# Side-chain replacements in a minibinder for an NAD(P)-dependent oxidoreductase

The target is an NAD(P)-dependent oxidoreductase from Actinomycetes.

Target sequence: MGPRGRTDGPIASTATAAILGAMRTEGVRRLVVVSAAPVGPVPDGDSFLNRHIVLPGISALLKDLYADLRAMEQAMADSLIEWTAIRPPKLVNKPLTRRYRTVIGSNVARGYTISRADVAHAMLAAIGDPVTIRRAIGIAY

Starting minibinder: MKKKKGPAFFYDKKTGAAVLVPDEKLSKGLADELSELMKKGKFSLSSKKPSKKFLKRLPKEVQKLFKR

Co-folded model of the target and the binder:
């Protein structure tokens, strides 16, 4: 295994590592990032089709992207930052509803879409929510 | 046209909080939604780009990600 040659640019993990150092120097301790559901575990109630066909297929197709996001999450976990990683599934272009499911530490079973507006809401709401500190949060409809 | 923004980073030293959208391919349009909610909202984070002072602490190749 060479370096992260599959996603060569200074993408999520490289930018995050540098930002964490600067945040520590400036005394900024709270960070909420968007990651992706394929970085997280397959939940117990998830469908057979998603577990065995759809998720493996999309994970193989976007392997380098998800490896970069995993490296990003690892850099945060290795730091002292009060991080939260929001892990949405497929993003759709629909209005804000403020009605979506959340699961701390796992993904939402049978949750396959969420709007960009609701992800944005979840990220901003997490800032002041202490139960999300140093946790990954699955979200979906 | 495939020109996309790089990572989006919203940072407010006064509130001690930051929000990062690390990859436009995964989250196209999410930064715009964040900006809209911060303009309307009661969230603790303002819609600001990192200061030039903050950016200068980063390696130059990382700084380039925020020039867009």
């Amino acid at each position: 295994m060479g370096p992260r040659g599959r996603t060569d640019g200074p993408i999520a993990s490289t930018a995050t590592a540098a930002i964490l150092g600067a945040m520590r120097t400036e005394g900024v301790r709270r960070l909420v990032v968007v990651s992706a559901a394929p970085v997280g575990p397959v939940p117990d109630g998830d469908s057979f089709l998603n577990r065995h066909i759809v998720l493996p297929g999309i994970s193989a197709l976007l392997k380098d992207l998800y490896a970069d996001l995993r490296a990003m999450e690892q850099a945060m976990a290795d730091s002292l930052i009060e991080w939260t990683a929001i892990r949405p599934p497929k993003l759709v272009n629909k209005p804000l509803t403020r009605r979506y499911r959340t699961v701390i530490g796992s993904n939402v079973a049978r949750g396959y879409t969420i709007s960009r507006a609701d992800v944005a809401h979840a990220m901003l709401a997490a800032i002041g929510d202490p139960v999300t500190i140093r946790r990954a949060i699955g979200i979906a409809y | 046209m495939k020109k996309k923004k790089g990572p989006a980073f919203f940072y407010d030293k006064k509130t001690g909080a930051a929000v990062l959208v690390p990859d436009e391919k995964l989250s196209k349009g999410l930064a715009d939604e964040l900006s809209e909610l911060m303009k309307k909202g009661k969230f603790s984070l303002s819609s600001k780009k990192p200061s030039k002072k903050f950016l200068k602490r980063l390696p130059k190749e990382v700084q380039k990600l925020f020039k867009r």

Every structure described here is a computer model of the target with a binder, and every binding outcome is a prediction drawn from those models.

## The binder's helices and connecting loops

The first step made the replacement E61D, and the ranking stayed about the same. Neither Glu61 nor the shorter Asp61, in the binder's third helix, kept a consistent contact with the target, which probably explains the indifference. The starting sequence remained the working design.

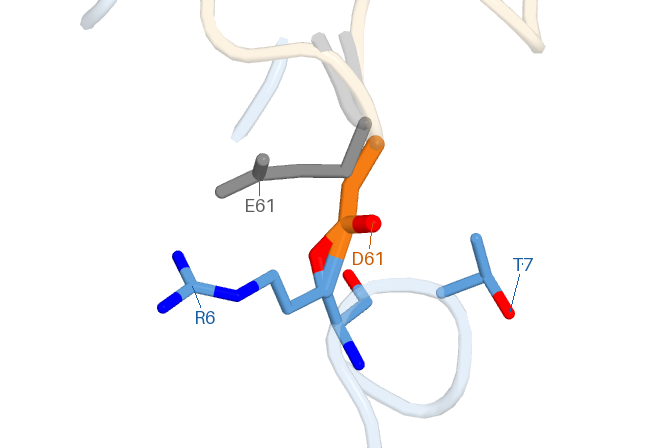
E61D near target Arg6 and Thr7, with the old side chain in gray, the new one in orange and target residues in blue. Throughout, dashed lines are the polar contacts of just the one model drawn; the text counts only contacts that most of the models share.

Step 2 combined K28E and F43Y, again with no real change in rank, and neither was kept. Position 28, in the first helix, hydrogen-bonded to target Arg116 through its backbone, so the bond survived the charge reversal. In the following loop, Phe43 had rested against target Leu124 and Ala125, while Tyr43 held only Leu124.

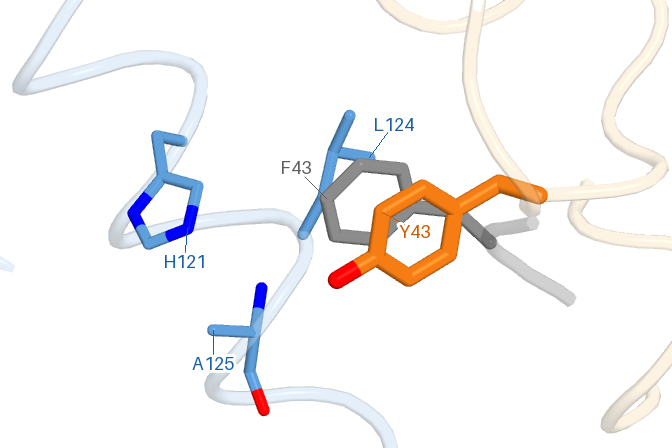
F43Y beside target His121, Leu124 and Ala125.

L26Y, in step 3, also ranked level with the working design and was not adopted. Leu26 of the first helix lay against target Leu65, and Tyr26 did the same, so the larger ring found no new partner.

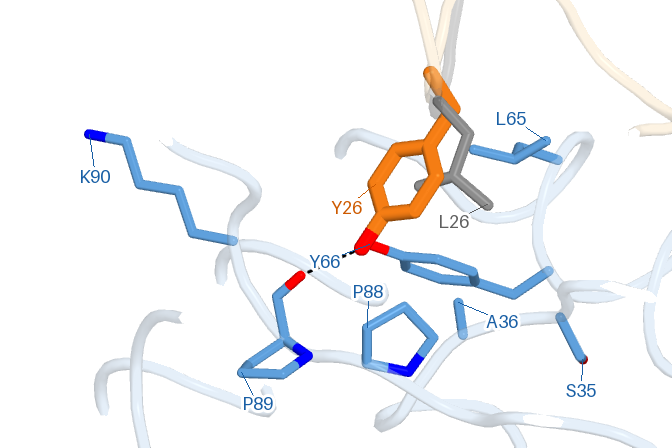
L26Y with target Ser35, Ala36, Leu65, Tyr66 and Pro88 to Lys90.

Step 4 paired D23S with L58M, and the design ranked lower. Both positions lie in binder loops. Asp23 had leaned on target Leu65, which the smaller Ser23 only grazed. Leu58 had covered target Ala18 and Ile19, whereas Met58 reached just Ile19. Either loss could have been responsible, and both replacements were dropped.

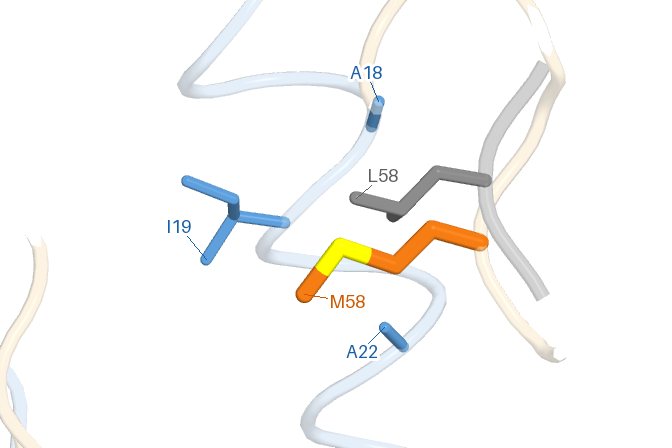
L58M facing target Ala18, Ile19 and Ala22.

## Around target Leu124 and Ile127

With S44P in step 5, the design was expected to be a stronger binder. Ser44, in the loop after the first helix, had no lasting contact with the target, but Pro44 settled against target Ile127. Proline offers a compact nonpolar ring and restricts the backbone, and either property may have helped beside this hydrophobic residue. This became the working design.

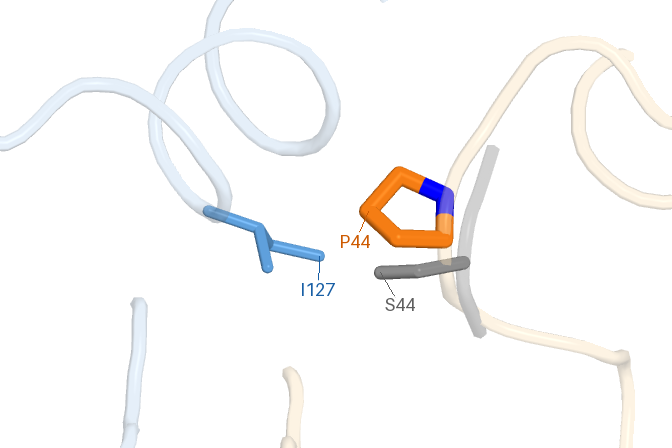
S44P next to target Ile127.

Step 6 tried M38W, which ranked far lower and was discarded. Met38, in the first helix, had touched target Leu124, but Trp38 made no stable contact. Binder Pro44 also lost target Ile127, and binder Arg57 lost target Ala22. The bulky, rigid indole probably could not fit where flexible methionine had, disturbing the binder's seating.

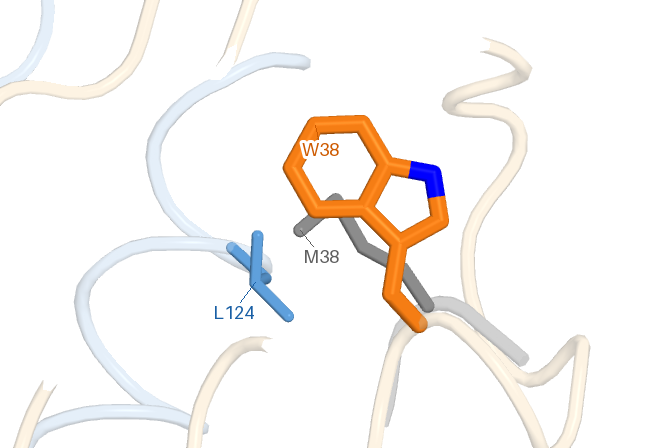
M38W near target Leu124.

## The two flanks and the strand between them

F54A and L58V came together in step 7, and the predicted binding was much weaker. Phe54, in the second helix, had spread over target Ala22, Met23 and Glu26, with Leu58 covering Ala18 and Ile19 on the same target helix. Neither smaller side chain held on to that surface. Binder Arg57 also lost its salt bridge to target Glu26, and Pro44 left Ile127. Removing so much nonpolar bulk probably loosened this flank, though the individual costs are unknown. The pair was rejected.

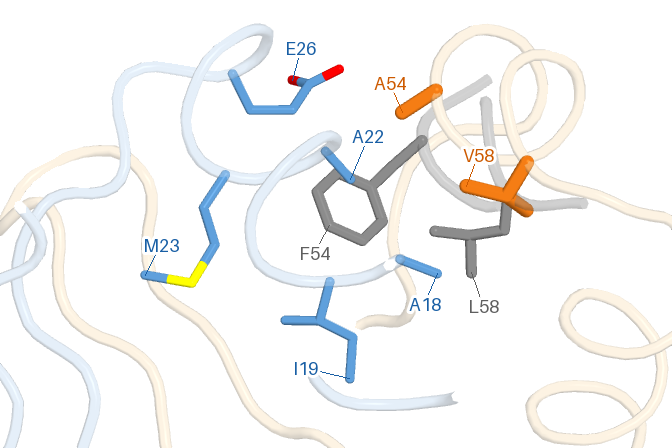
F54A and L58V opposite target Ala18, Ile19, Ala22, Met23 and Glu26.

Step 8 introduced F43M and P44W, for a lower rank. Met43 gave up the contact Phe43 had made with target Leu124. Trp44 reached both Leu124 and Ile127, where Pro44 had touched only Ile127, but neighboring binder Leu45 lost its own hold on Ile127. The larger ring seems to have taken over existing contacts without extending coverage. Neither replacement was retained.

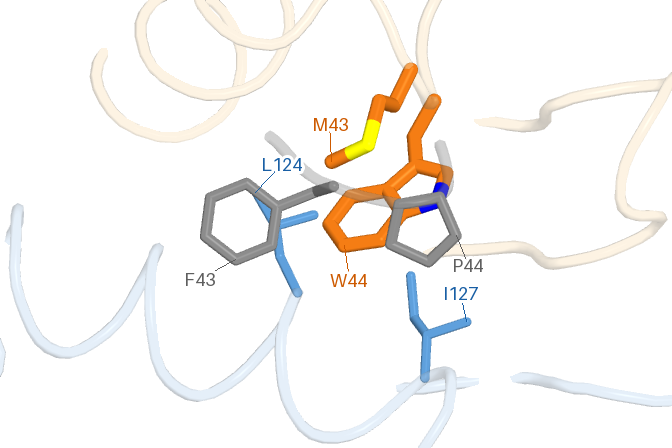
F43M and P44W by target Leu124 and Ile127, with the old binder laid onto the new pose.

The step 9 design, carrying G16E and F43D, was expected to be a much weaker binder and was set aside. Gly16, in the binder's second strand, had formed backbone hydrogen bonds with target Arg29 and Arg30. Glu16 lost these and only brushed Val28, Arg29 and Arg30. Asp43 lost target Leu124, and Pro44 again left Ile127. Glycine may permit a backbone shape that the strand pairing needs, and a carboxylate suits a leucine surface poorly, so both replacements are plausible causes.

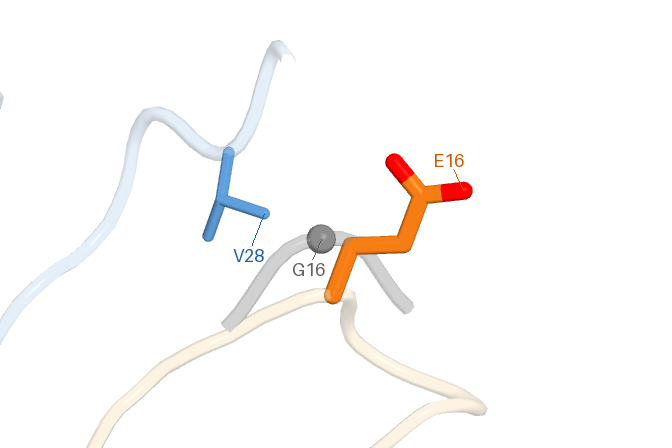
G16E beside target Val28.

## The first helix and its neighboring loops

Step 10 brought in P22V and L30F, and the result ranked higher. Pro22, just after the second strand, had contacted target Ala12, Val34 and Met72, while Val22 sat against Ile11 and Ala12. In the first helix, Leu30 had touched target Val34, Val119 and Ala120. Phe30 kept Val119 and reached Leu91 and Arg116.

Elsewhere, binder Val21, Leu37 and Leu65 gained target Met123, Leu96 and Ile11, respectively, although the salt bridge from binder Lys13 to target Glu26 and Gly16's bond to Arg29 were among the losses. Better nonpolar packing may have outweighed these, but neither replacement can be credited alone. Both entered the working design.

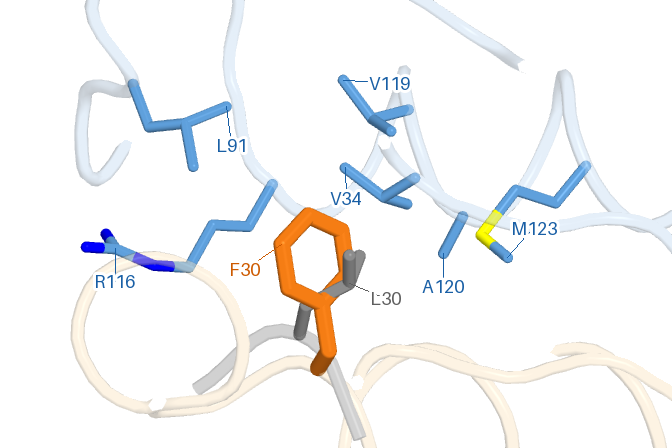
L30F among target Val34, Leu91, Arg116, Val119, Ala120 and Met123.

In step 11, L26H and F43Y gave a design expected to bind more strongly, and both were carried forward. Binder Leu26 by then only skimmed target Leu91. His26 lay against Leu91 and Arg116 and hydrogen-bonded to Arg116, as a flat ring with polar nitrogens can. Tyr43 kept target Leu124 but not Ala125.

Binder Gly16 also regained its bond to target Arg29, while binder Glu24 came close to the like-charged target Asp8. His26 is the more tempting explanation, since F43Y had been part of a neutral pair in step 2, but the background differed and neither was tested alone.

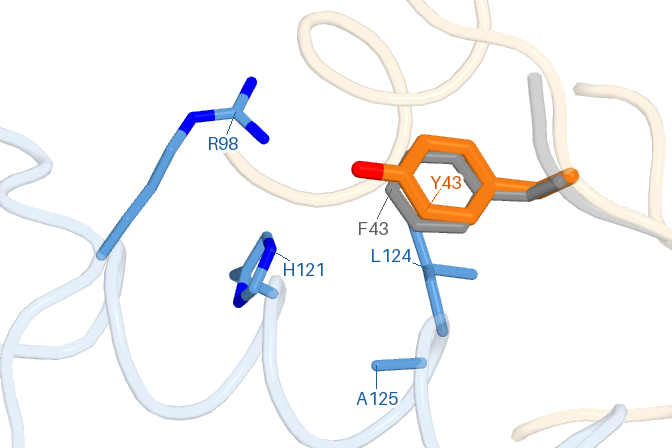
F43Y with target Arg98, His121, Leu124 and Ala125.

## The second strand and second helix

Step 12 tested L20F with K53R, which ranked lower than the working design and was not kept. Binder Leu20 bonded through its backbone to target Val32 and Val34, and its side chain met Thr16, Ile19 and Val33. Phe20 preserved all of this and added Ala15. Position 53, in the second helix, stayed clear of the target as either lysine or arginine. The contacts do not explain the decline, although the ring may have crowded a space suited to leucine.

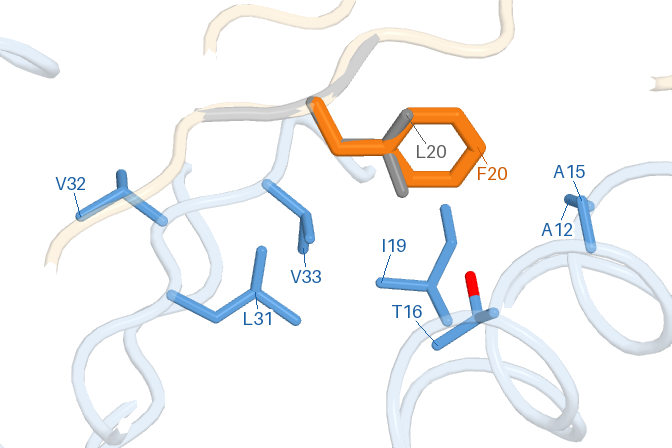
L20F amid target Ala12, Ala15, Thr16, Ile19, Leu31, Val32 and Val33.

D23P and K53R followed in step 13, and the rank fell sharply. Neither position had a persistent target contact before or after, and binder Glu24 even lost its unfavorable closeness to target Asp8. The contacts therefore offer no explanation. Proline may have strained the loop leading into the first helix, but that is conjecture. Both replacements were abandoned.

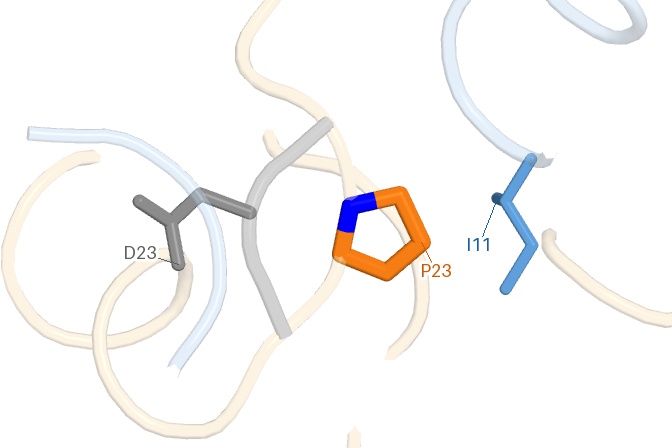
D23P near target Ile11.

Step 14 made R57H alone, yielding a weaker predicted binder. Like Arg57, His57 lay along target Ala22, Thr25 and Glu26, but the salt bridge to Glu26 became a hydrogen bond. Binder Tyr11 lost its hydrogen bond to that glutamate, while binder Lys13 gained a salt bridge to it and left target Val28. Shorter and mostly neutral, histidine is probably a poorer partner for this acidic site. Arginine stayed.

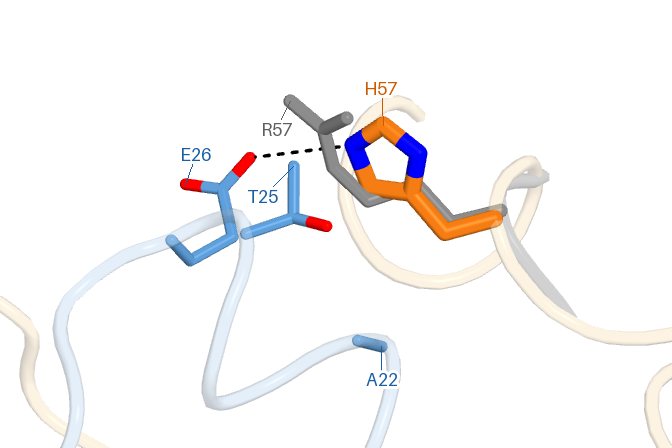
R57H against target Ala22, Thr25 and Glu26.

For step 15 the replacements were A17V and L58I, and the design ranked much lower. In the second strand, Val17 kept Ala17's contact with target Arg30 and added Ile127. Ile58 retained target Ala18 but lost Ile19, and binder Tyr11 and Val22 lost their links to target Glu26 and Ile11. Isoleucine's different branching may have spoiled the fit, or valine may have crowded the strand. Neither was carried forward.

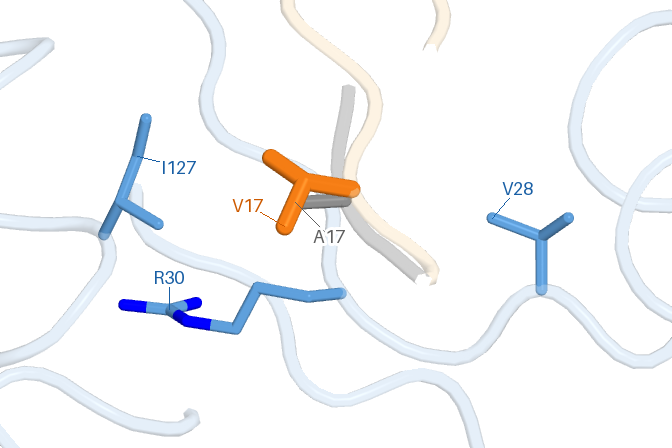
A17V with target Val28, Arg30 and Ile127.

Step 16 joined L20F and R57H, and the combination was expected to bind far more weakly. Phe20 kept its backbone bonds but traded target Thr16 for Ala15. His57 still touched target Ala22 and Thr25 but lost Glu26 altogether, and binder Tyr11's bond to Glu26 disappeared too. The large drop is consistent with the costs suggested by steps 12 and 14 adding up. The working design stood.

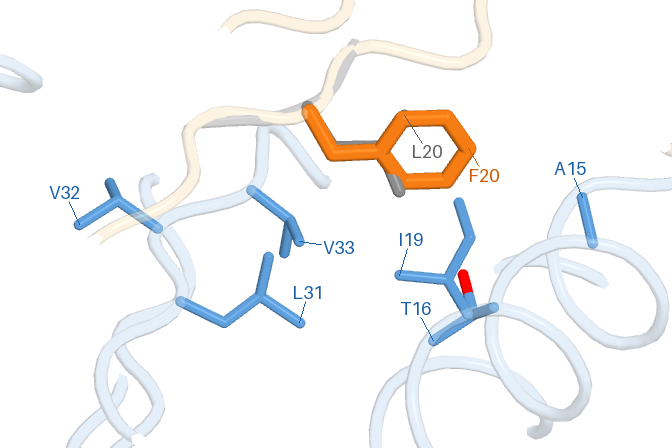
L20F with target Ala15, Thr16, Ile19, Leu31, Val32 and Val33.

## What the predictions favor for this target

The best design was the one from step 11, carrying P22V, L26H, L30F, F43Y and S44P. It ranked far higher than the start, and its interface was modeled with confidence.

Final minibinder: MKKKKGPAFFYDKKTGAAVLVVDEKHSKGFADELSELMKKGKYPLSSKKPSKKFLKRLPKEVQKLFKR

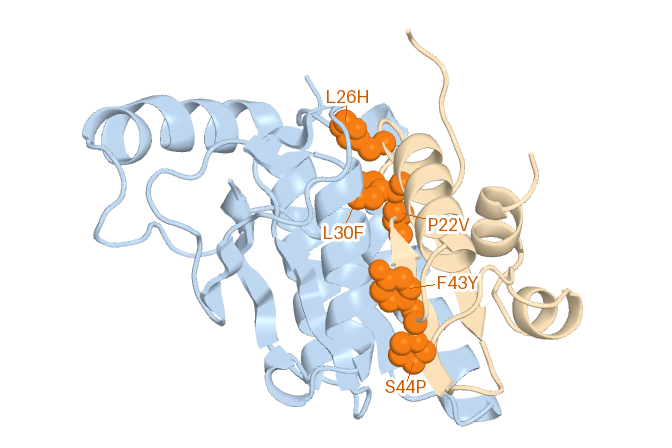
The final complex, with the target in pale blue, the binder in pale orange and side chains that differ from the start as orange spheres.

The predictions favored a central binder strand in which Gly16, Ala18 and Leu20 paired with the target backbone from Arg29 to Val34. Designs with larger side chains at binder positions 16, 17 or 20 all ranked lower, though each carried a second replacement.

On one flank, target Ala120, Leu124 and Ile127 were covered by binder Leu34, Leu37, Met38, an aromatic residue at 43, Pro44 and Leu45. Proline at 44 was the only gain shown in isolation. Nearby, the favored design placed Phe30 and the polar ring of His26 against target Leu91 and Arg116, and Val22 against Ile11 and Ala12.

On the other flank, the target helix from Ala18 to Glu26 appeared to want a large nonpolar residue at binder position 54, leucine at 58, and a long, positive arginine at 57 to meet Glu26.

The predictions argued against tryptophan at binder position 38 and histidine at 57. From paired replacements, they also cautioned against shrinking Phe54, exchanging Leu58, removing the ring at 43, or putting tryptophan at 44 or proline at 23.